A minibinder against a bacterial GIY-YIG nuclease family protein

The target, a bacterial GIY-YIG nuclease family protein or one domain of it: MFPRLQSYQLFIKLSRDSEVQIGKLGLFRFPRGGYIYTGSAKAHMEKRIERHLSKHKKPRWHIDYLLEVKDARITQVARSEISECKLNKKTSGETLANGFGSSDCLNKCGSHLKFTGDT

The starting binder, 72 residues long: MSKEEMVIILQEIISILDRMYNALFEKREEKKKELKGGDKELKKEIDELTDIIFALDDMLNRLYSIIDILLQ

A model of the two together, with the target as the first chain:
Amino acid sequence: MFPRLQSYQLFIKLSRDSEVQIGKLGLFRFPRGGYIYTGSAKAHMEKRIERHLSKHKKPRWHIDYLLEVKDARITQVARSEISECKLNKKTSGETLANGFGSSDCLNKCGSHLKFTGDT
Amino acid sequence: MSKEEMVIILQEIISILDRMYNALFEKREEKKKELKGGDKELKKEIDELTDIIFALDDMLNRLYSIIDILLQ
């Protein structure tokens, strides 16, 4: 059995503090700085990443609401053979929005979006 | 039913859903090339295809997750 890509990370730069309504999860304040979002894609990963990079999409995932902000941009994409949950747990950073991108996570990750600081 | 038999069935379901996903994705991309401002009916068709494609993507990912559980 050989490993295959199954997860990815979006490295996001937010150039200004923003208050963002994240669907039904709530209204959260995001300080300016760097963020790492960890997602899963066991099918059609490149199309899912391409969607994250596109503008003018109907928000469906929590991450879509953050990426809709004019001051937010993706600066890097990383792909991984490690599961989404394992990759997120290995990623350092502060949780600002509990439950962000983790509604289907049974491993109690808390959040798949981590704030890495204003650098 | 054995774990091996379950995986085989899930792979067949994935194959069927993946064919539909790819066909609808292509159909939507072709319709996007034809879209001009003010064509509300074509826009609605594109939005409907987008909803279906998104649902198929979610289903495919969940089926792969079941396979991962069976093979752990």

The site comprises a target helix bearing K47, R48, E50 and R51, the strand residue S40, and loops that include A41 to H44, H56, K58, R60, W61 and D104. It is rich in basic side chains, and the binder meets it with two helices. All structures and changes in binding described here are a model's predictions, not measurements. Each candidate is made from, and compared with, the best design so far, called the template.

1. F25->Y/F54->W ranks higher than the starting design. On helix 1, Y25 rests against target K47 as the phenylalanine did. On helix 2, W54 keeps the contacts with target R51, R60 and W61 and extends to K47 and R48, although binder D51 loses its salt bridge to target R60. The broader ring may help, but the mutations are not tested separately. This candidate becomes the template.

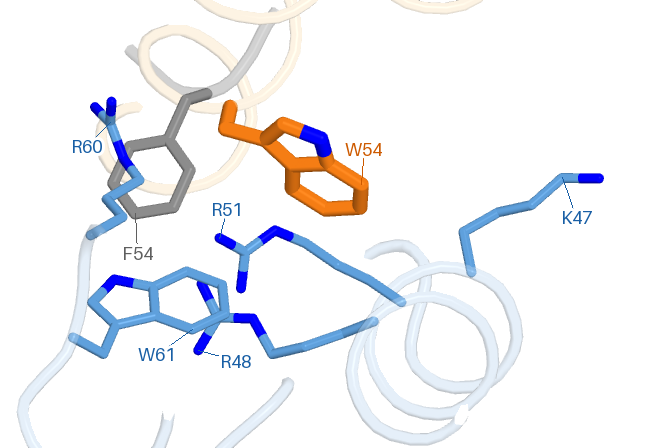
F54->W among target K47, R48, R51, R60 and W61, with the old side chain gray, the new one orange and target residues blue. Throughout, dashed lines are the polar contacts of just the one model drawn; the discussion ignores those that don't recur across predictions.

2. E29->K leaves predicted binding about the same. Neither side chain at this helix 1 position makes lasting contact with the target, which probably explains why reversing the charge matters so little. The template keeps E29.

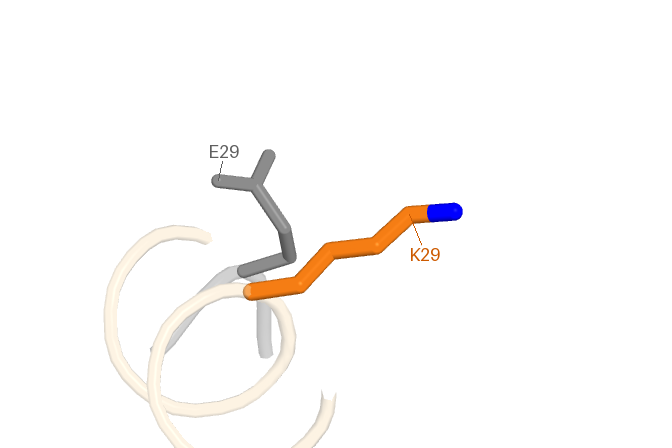
E29->K, with no target residue near enough to draw.

3. D57->Y/D58->F/Y64->S is a far poorer predicted binder. In the template's helix 2, both aspartates pair with target R48, and D58 also pairs with target R60 and hydrogen-bonds to W61. Binder Y64 lies against target K42 and A43. The candidate cannot be placed reliably, so its contacts are unknown, but replacing acids with aromatic rings beside arginines is a plausible cause.

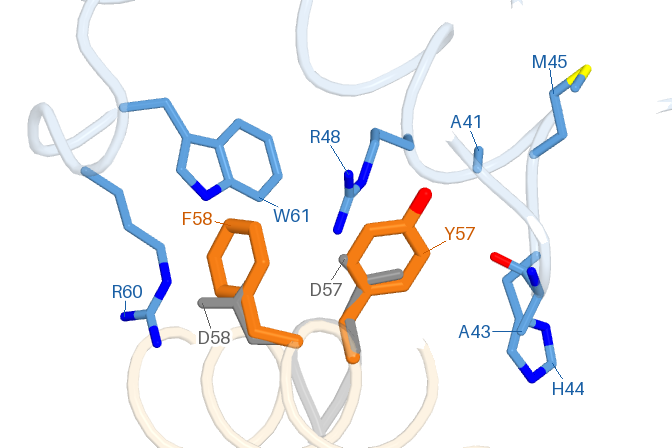
D57->Y/D58->F laid onto the template's pose, near target H44, R48, R60 and W61.

4. For Y25->Q/Y64->E, the predicted effect is negative. Q25 only grazes target K47, while E64 stays against target K42 but lets go of A43. Each mutation removes a ring that covered nonpolar parts of the target, and that loss seems to outweigh new packing between binder D68 and target K42.

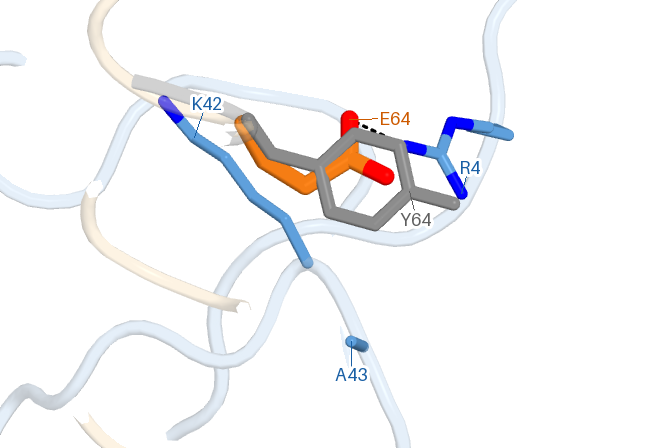
Y64->E beside target R4, K42 and A43.

5. L60->S/Y64->W/D68->E ranks lower. Binder position 60 remains at the fringe of target A43 and H44, and E68 preserves the salt bridge to target K42. W64 still meets K42 but exchanges target A43 for F2 and P3. Binder D57 adds contacts with target H44 and R48, as does binder N61 with target A43, so the contacts do not readily explain the decline.

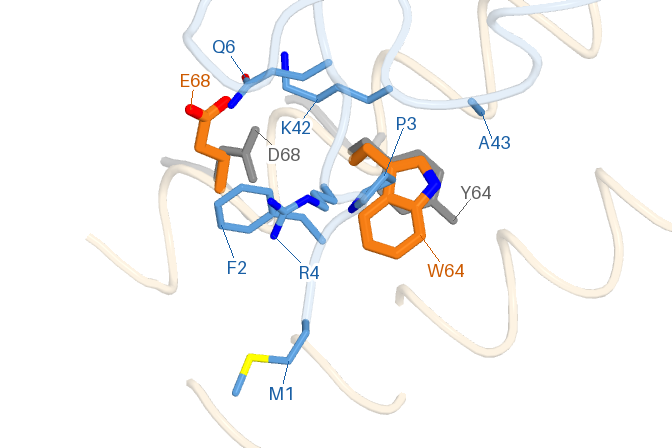
Y64->W/D68->E near target F2, P3, K42 and A43.

6. Y25->Q/R62->H/Y64->F is predicted to weaken binding. F64 reproduces the tyrosine's packing against target K42 and A43. However, Q25 largely withdraws from target K47, and H62 on helix 2, shorter than arginine and mostly uncharged, gives up the salt bridge to target D104. These losses are the likelier causes, though neither is isolated.

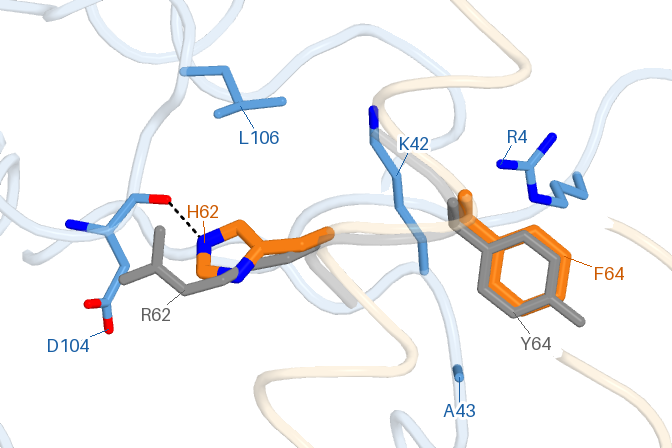
R62->H/Y64->F with target K42, A43, D104 and L106.

7. Y21->N/L60->H/R62->H is much less likely to bind, by the model. The mutations remove the helix 1 ring that lies against target H44, put a polar group at the margin of target A43 and H44, and take away the partner of target D104. No dependable arrangement of the complex emerges, and the blame cannot be divided among them.

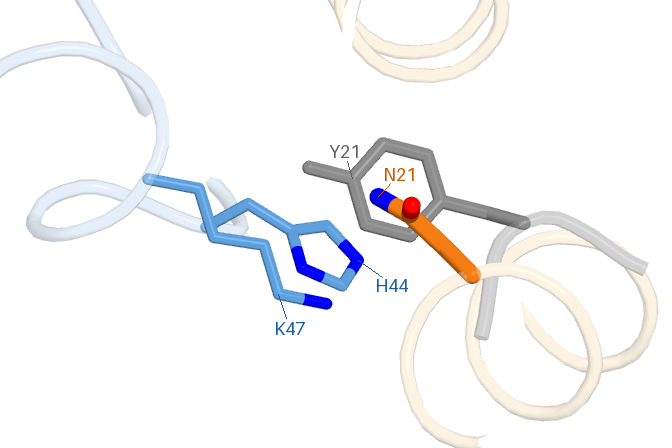
Y21->N beside target H44 and K47.

8. D51->S/L60->I/N61->G ranks far lower, and its position on the target is uncertain. In the template, D51 pairs with target K58, L60 makes only glancing contact, and N61 touches target A41 while hydrogen-bonding to the backbone of K42 and A43. Glycine has no amide side chain for such bonds and may also loosen helix 2, although the lost acid could contribute.

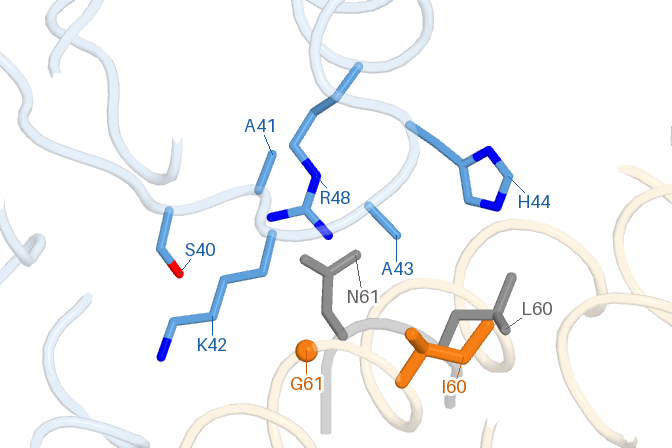
L60->I/N61->G near target S40 to H44 and R48.

9. A55->Q/D57->Y has a strongly negative predicted effect. Q55, like the alanine, scarcely reaches target R60. Y57 lies against target H44, R48 and W61 but forfeits the salt bridge to R48, and binder D51 switches its pairing from target K58 to R60. Added packing appears to be a poor substitute for charge at position 57, though Q55 may share responsibility.

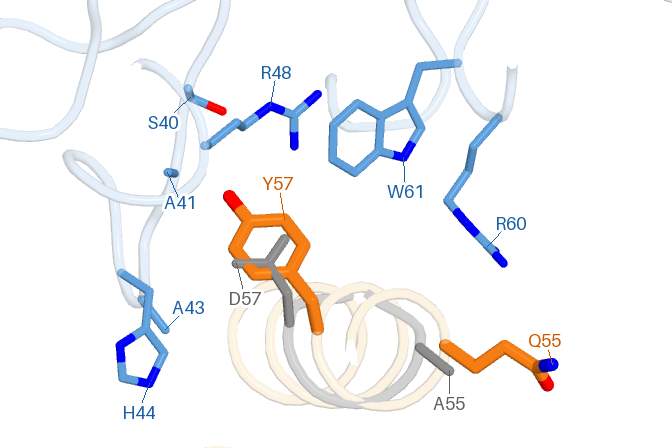
A55->Q/D57->Y among target H44, R48, R60 and W61.

10. Y21->F gives a better predicted binder. Without its hydroxyl, the ring keeps its place against target H44 and also meets K47, suggesting that a plain hydrophobic ring fits better between the histidine and the lysine's carbon chain. Binder L60 now settles against target A43, while binder D58 comes near the like charge of target D104. F21 enters the template.

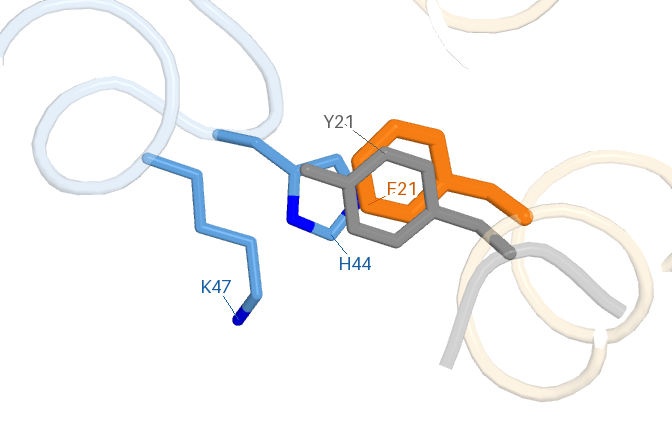
Y21->F beside target H44 and K47.

11. With Y64->E alone, the candidate ranks lower. The glutamate forms a salt bridge to target R4 and still touches K42, but the contact with A43 disappears. Neither the new ion pair nor a backbone hydrogen bond from binder W54 to target R60 compensates. Aromatic cover thus seems more valuable here than another negative charge.

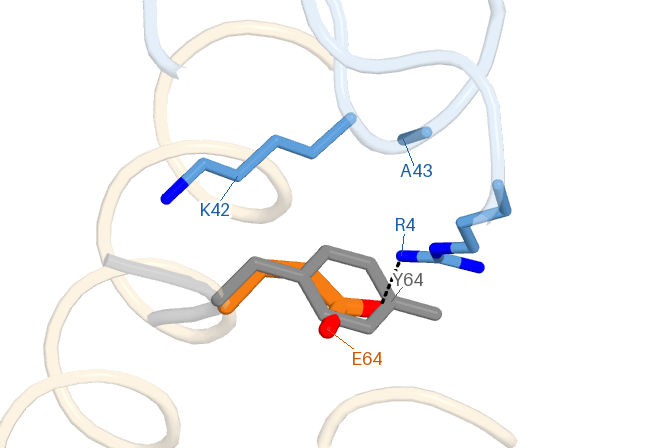
Y64->E with target R4, K42 and A43.

12. T50->D/A55->G is predicted to strengthen binding. On helix 2, position 50 has no persistent target contact before or after, and position 55 only brushes target R60, so the contacts offer no explanation. An extra acid near a basic surface might help at longer range. Both mutations are carried forward.

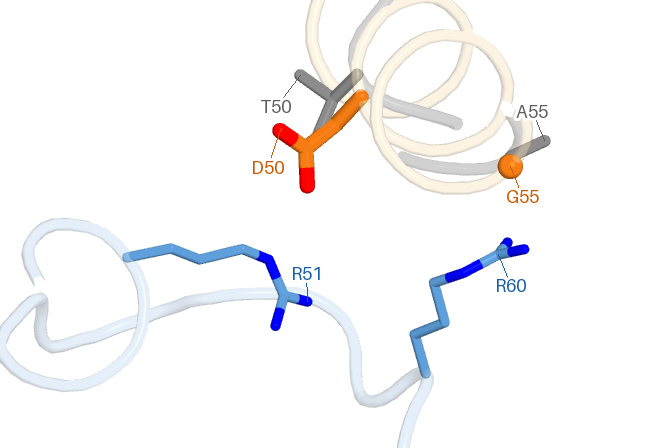
T50->D/A55->G near target R51 and R60.

13. D51->E/G55->K/D58->G makes a poorer predicted binder. G58 abandons the salt bridges to target R48 and R60, along with the hydrogen bond and packing at W61. E51 leans on target R60 instead of pairing with K58, and K55 finds no stable partner. Binder D50 picks up a salt bridge to target R60, apparently too little to replace the lost network.

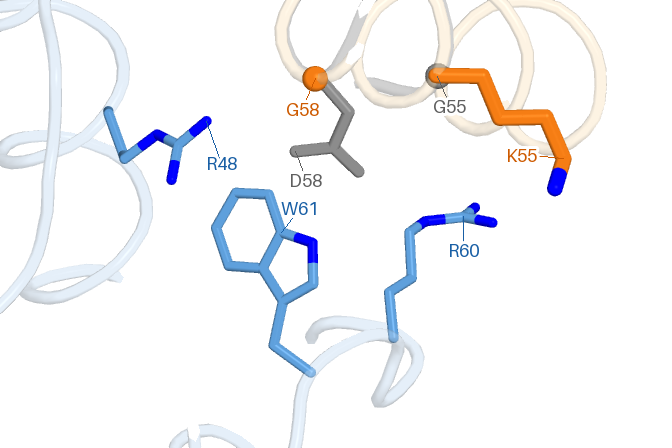
G55->K/D58->G with target R48, R60 and W61.

14. I53->V ranks about level with the template. Both side chains at this helix 2 position lack regular contact with the target, so trimming a carbon presumably leaves the interface undisturbed. The template retains I53.

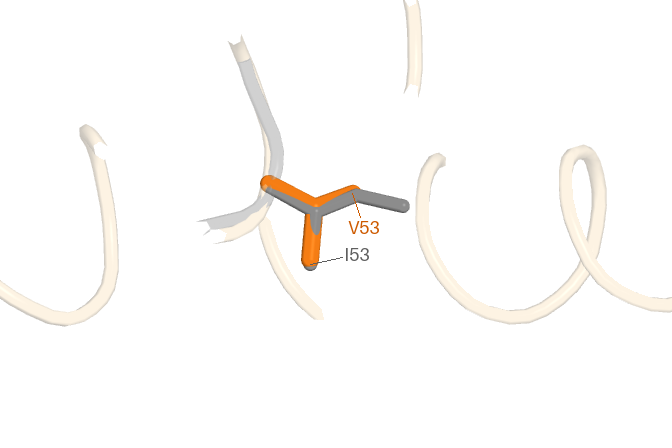
I53->V, with no target residue within drawing distance.

15. For E29->K/I53->V/W54->F, the predicted effect is positive. K29 and V53 stay off the interface, while F54 holds target K47, R51 and W61 and releases R48. Binder K43 gains a hydrogen bond to the backbone of target H56, and binder D47 and D50 settle against target K58 and R51, respectively. Binder D51 loses its pairing with target K58, and binder N61 its bond to target A43. Since the first two mutations were neutral alone, the smaller ring may be responsible, but tryptophan accompanied a gain in candidate 1, so context probably matters. All three mutations join the template.

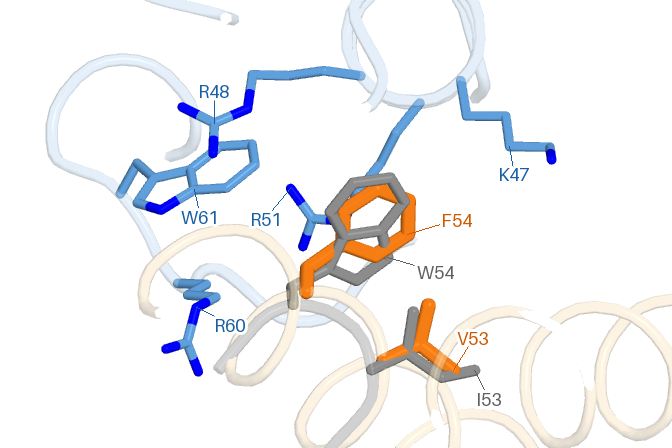
I53->V/W54->F near target K47, R48, R51, R60 and W61.

16. F54->G/D58->F is predicted to weaken binding greatly. G54 has no ring to lay against target K47, R51 and W61. F58 still touches target W61 but cannot hydrogen-bond to it or pair with R48 and R60. Helix 2 also loses contacts at K43, D50 and D51, while helix 1 gains some, including a salt bridge from binder K29 to target E50. The binder seems to shift once its central contacts are gone.

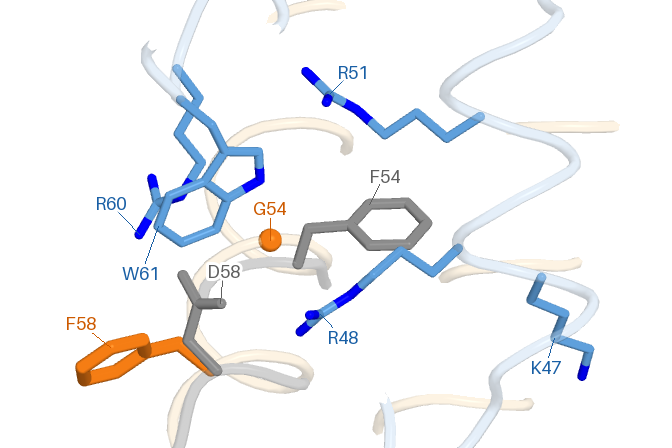
F54->G/D58->F among target K47, R48, R51, R60 and W61.

17. D47->G/N61->R ranks far lower. G47 all but loses target K58. R61 reaches target D104 for a salt bridge, but it sacrifices the asparagine's hydrogen bonds to target S40 and the K42 backbone and brings positive charge close to target R48. Binder K43 and Y64 also part from target H56 and A43, respectively. Repulsion and lost hydrogen bonds are likely causes, though glycine in the helix may add to the cost.

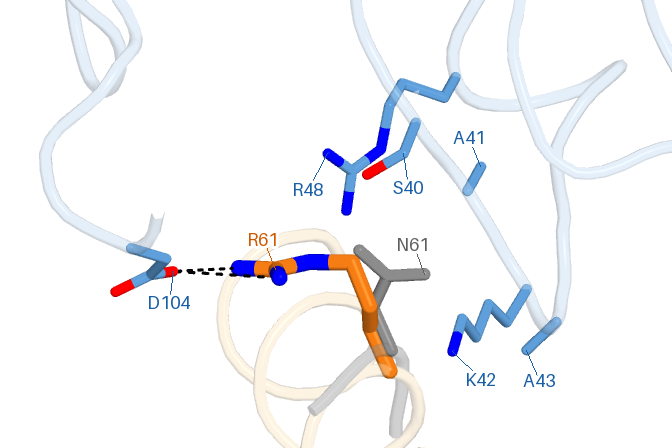
N61->R near target S40, K42, R48 and D104.

Candidate 15 is the best design overall. It ranks far higher than the start, its interface is predicted with confidence, and its net mutations are Y21->F/F25->Y/E29->K/T50->D/I53->V/A55->G.

Its sequence: MSKEEMVIILQEIISILDRMFNALYEKRKEKKKELKGGDKELKKEIDELDDIVFGLDDMLNRLYSIIDILLQ

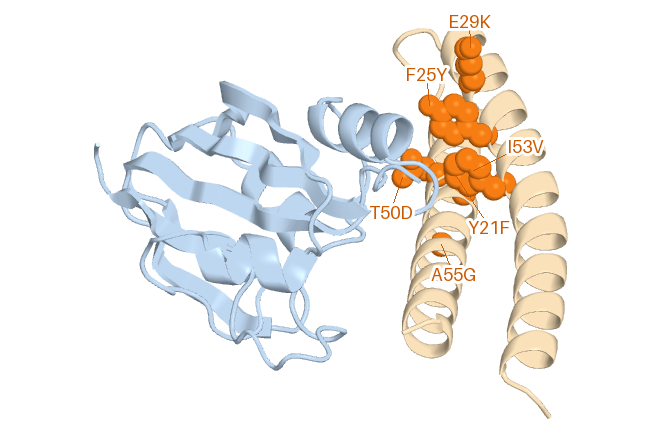
The final complex, with the target pale blue, the binder pale orange and side chains that differ from the start as orange spheres.

Against this target, the predictions favor acids along binder helix 2, placed to meet particular basic residues. D57 and D58 engage target R48, with D58 also holding R60 and W61. Around them, binder D50, D51 and D68 pair with target R51, R60 and K42, respectively, and binder R62 answers target D104. Binder position 61 appears to need a small neutral amide that can hydrogen-bond to target S40 and the nearby backbone.

The predictions also favor aromatic rings among these polar contacts. Binder F21 covers target H44 and K47, binder Y25 rests on target K47 and hydrogen-bonds to E50, binder F54 spans target K47, R51 and W61, and binder Y64 covers target K42 and A43. Mutations to avoid are those that replace these rings with polar residues or glycine, remove the acids at 57 and 58 or the arginine at 62, or put glycine or arginine at 61. Most of that evidence comes from combined mutations, but Y64->E alone shows that a new salt bridge need not repay lost packing in predicted binding.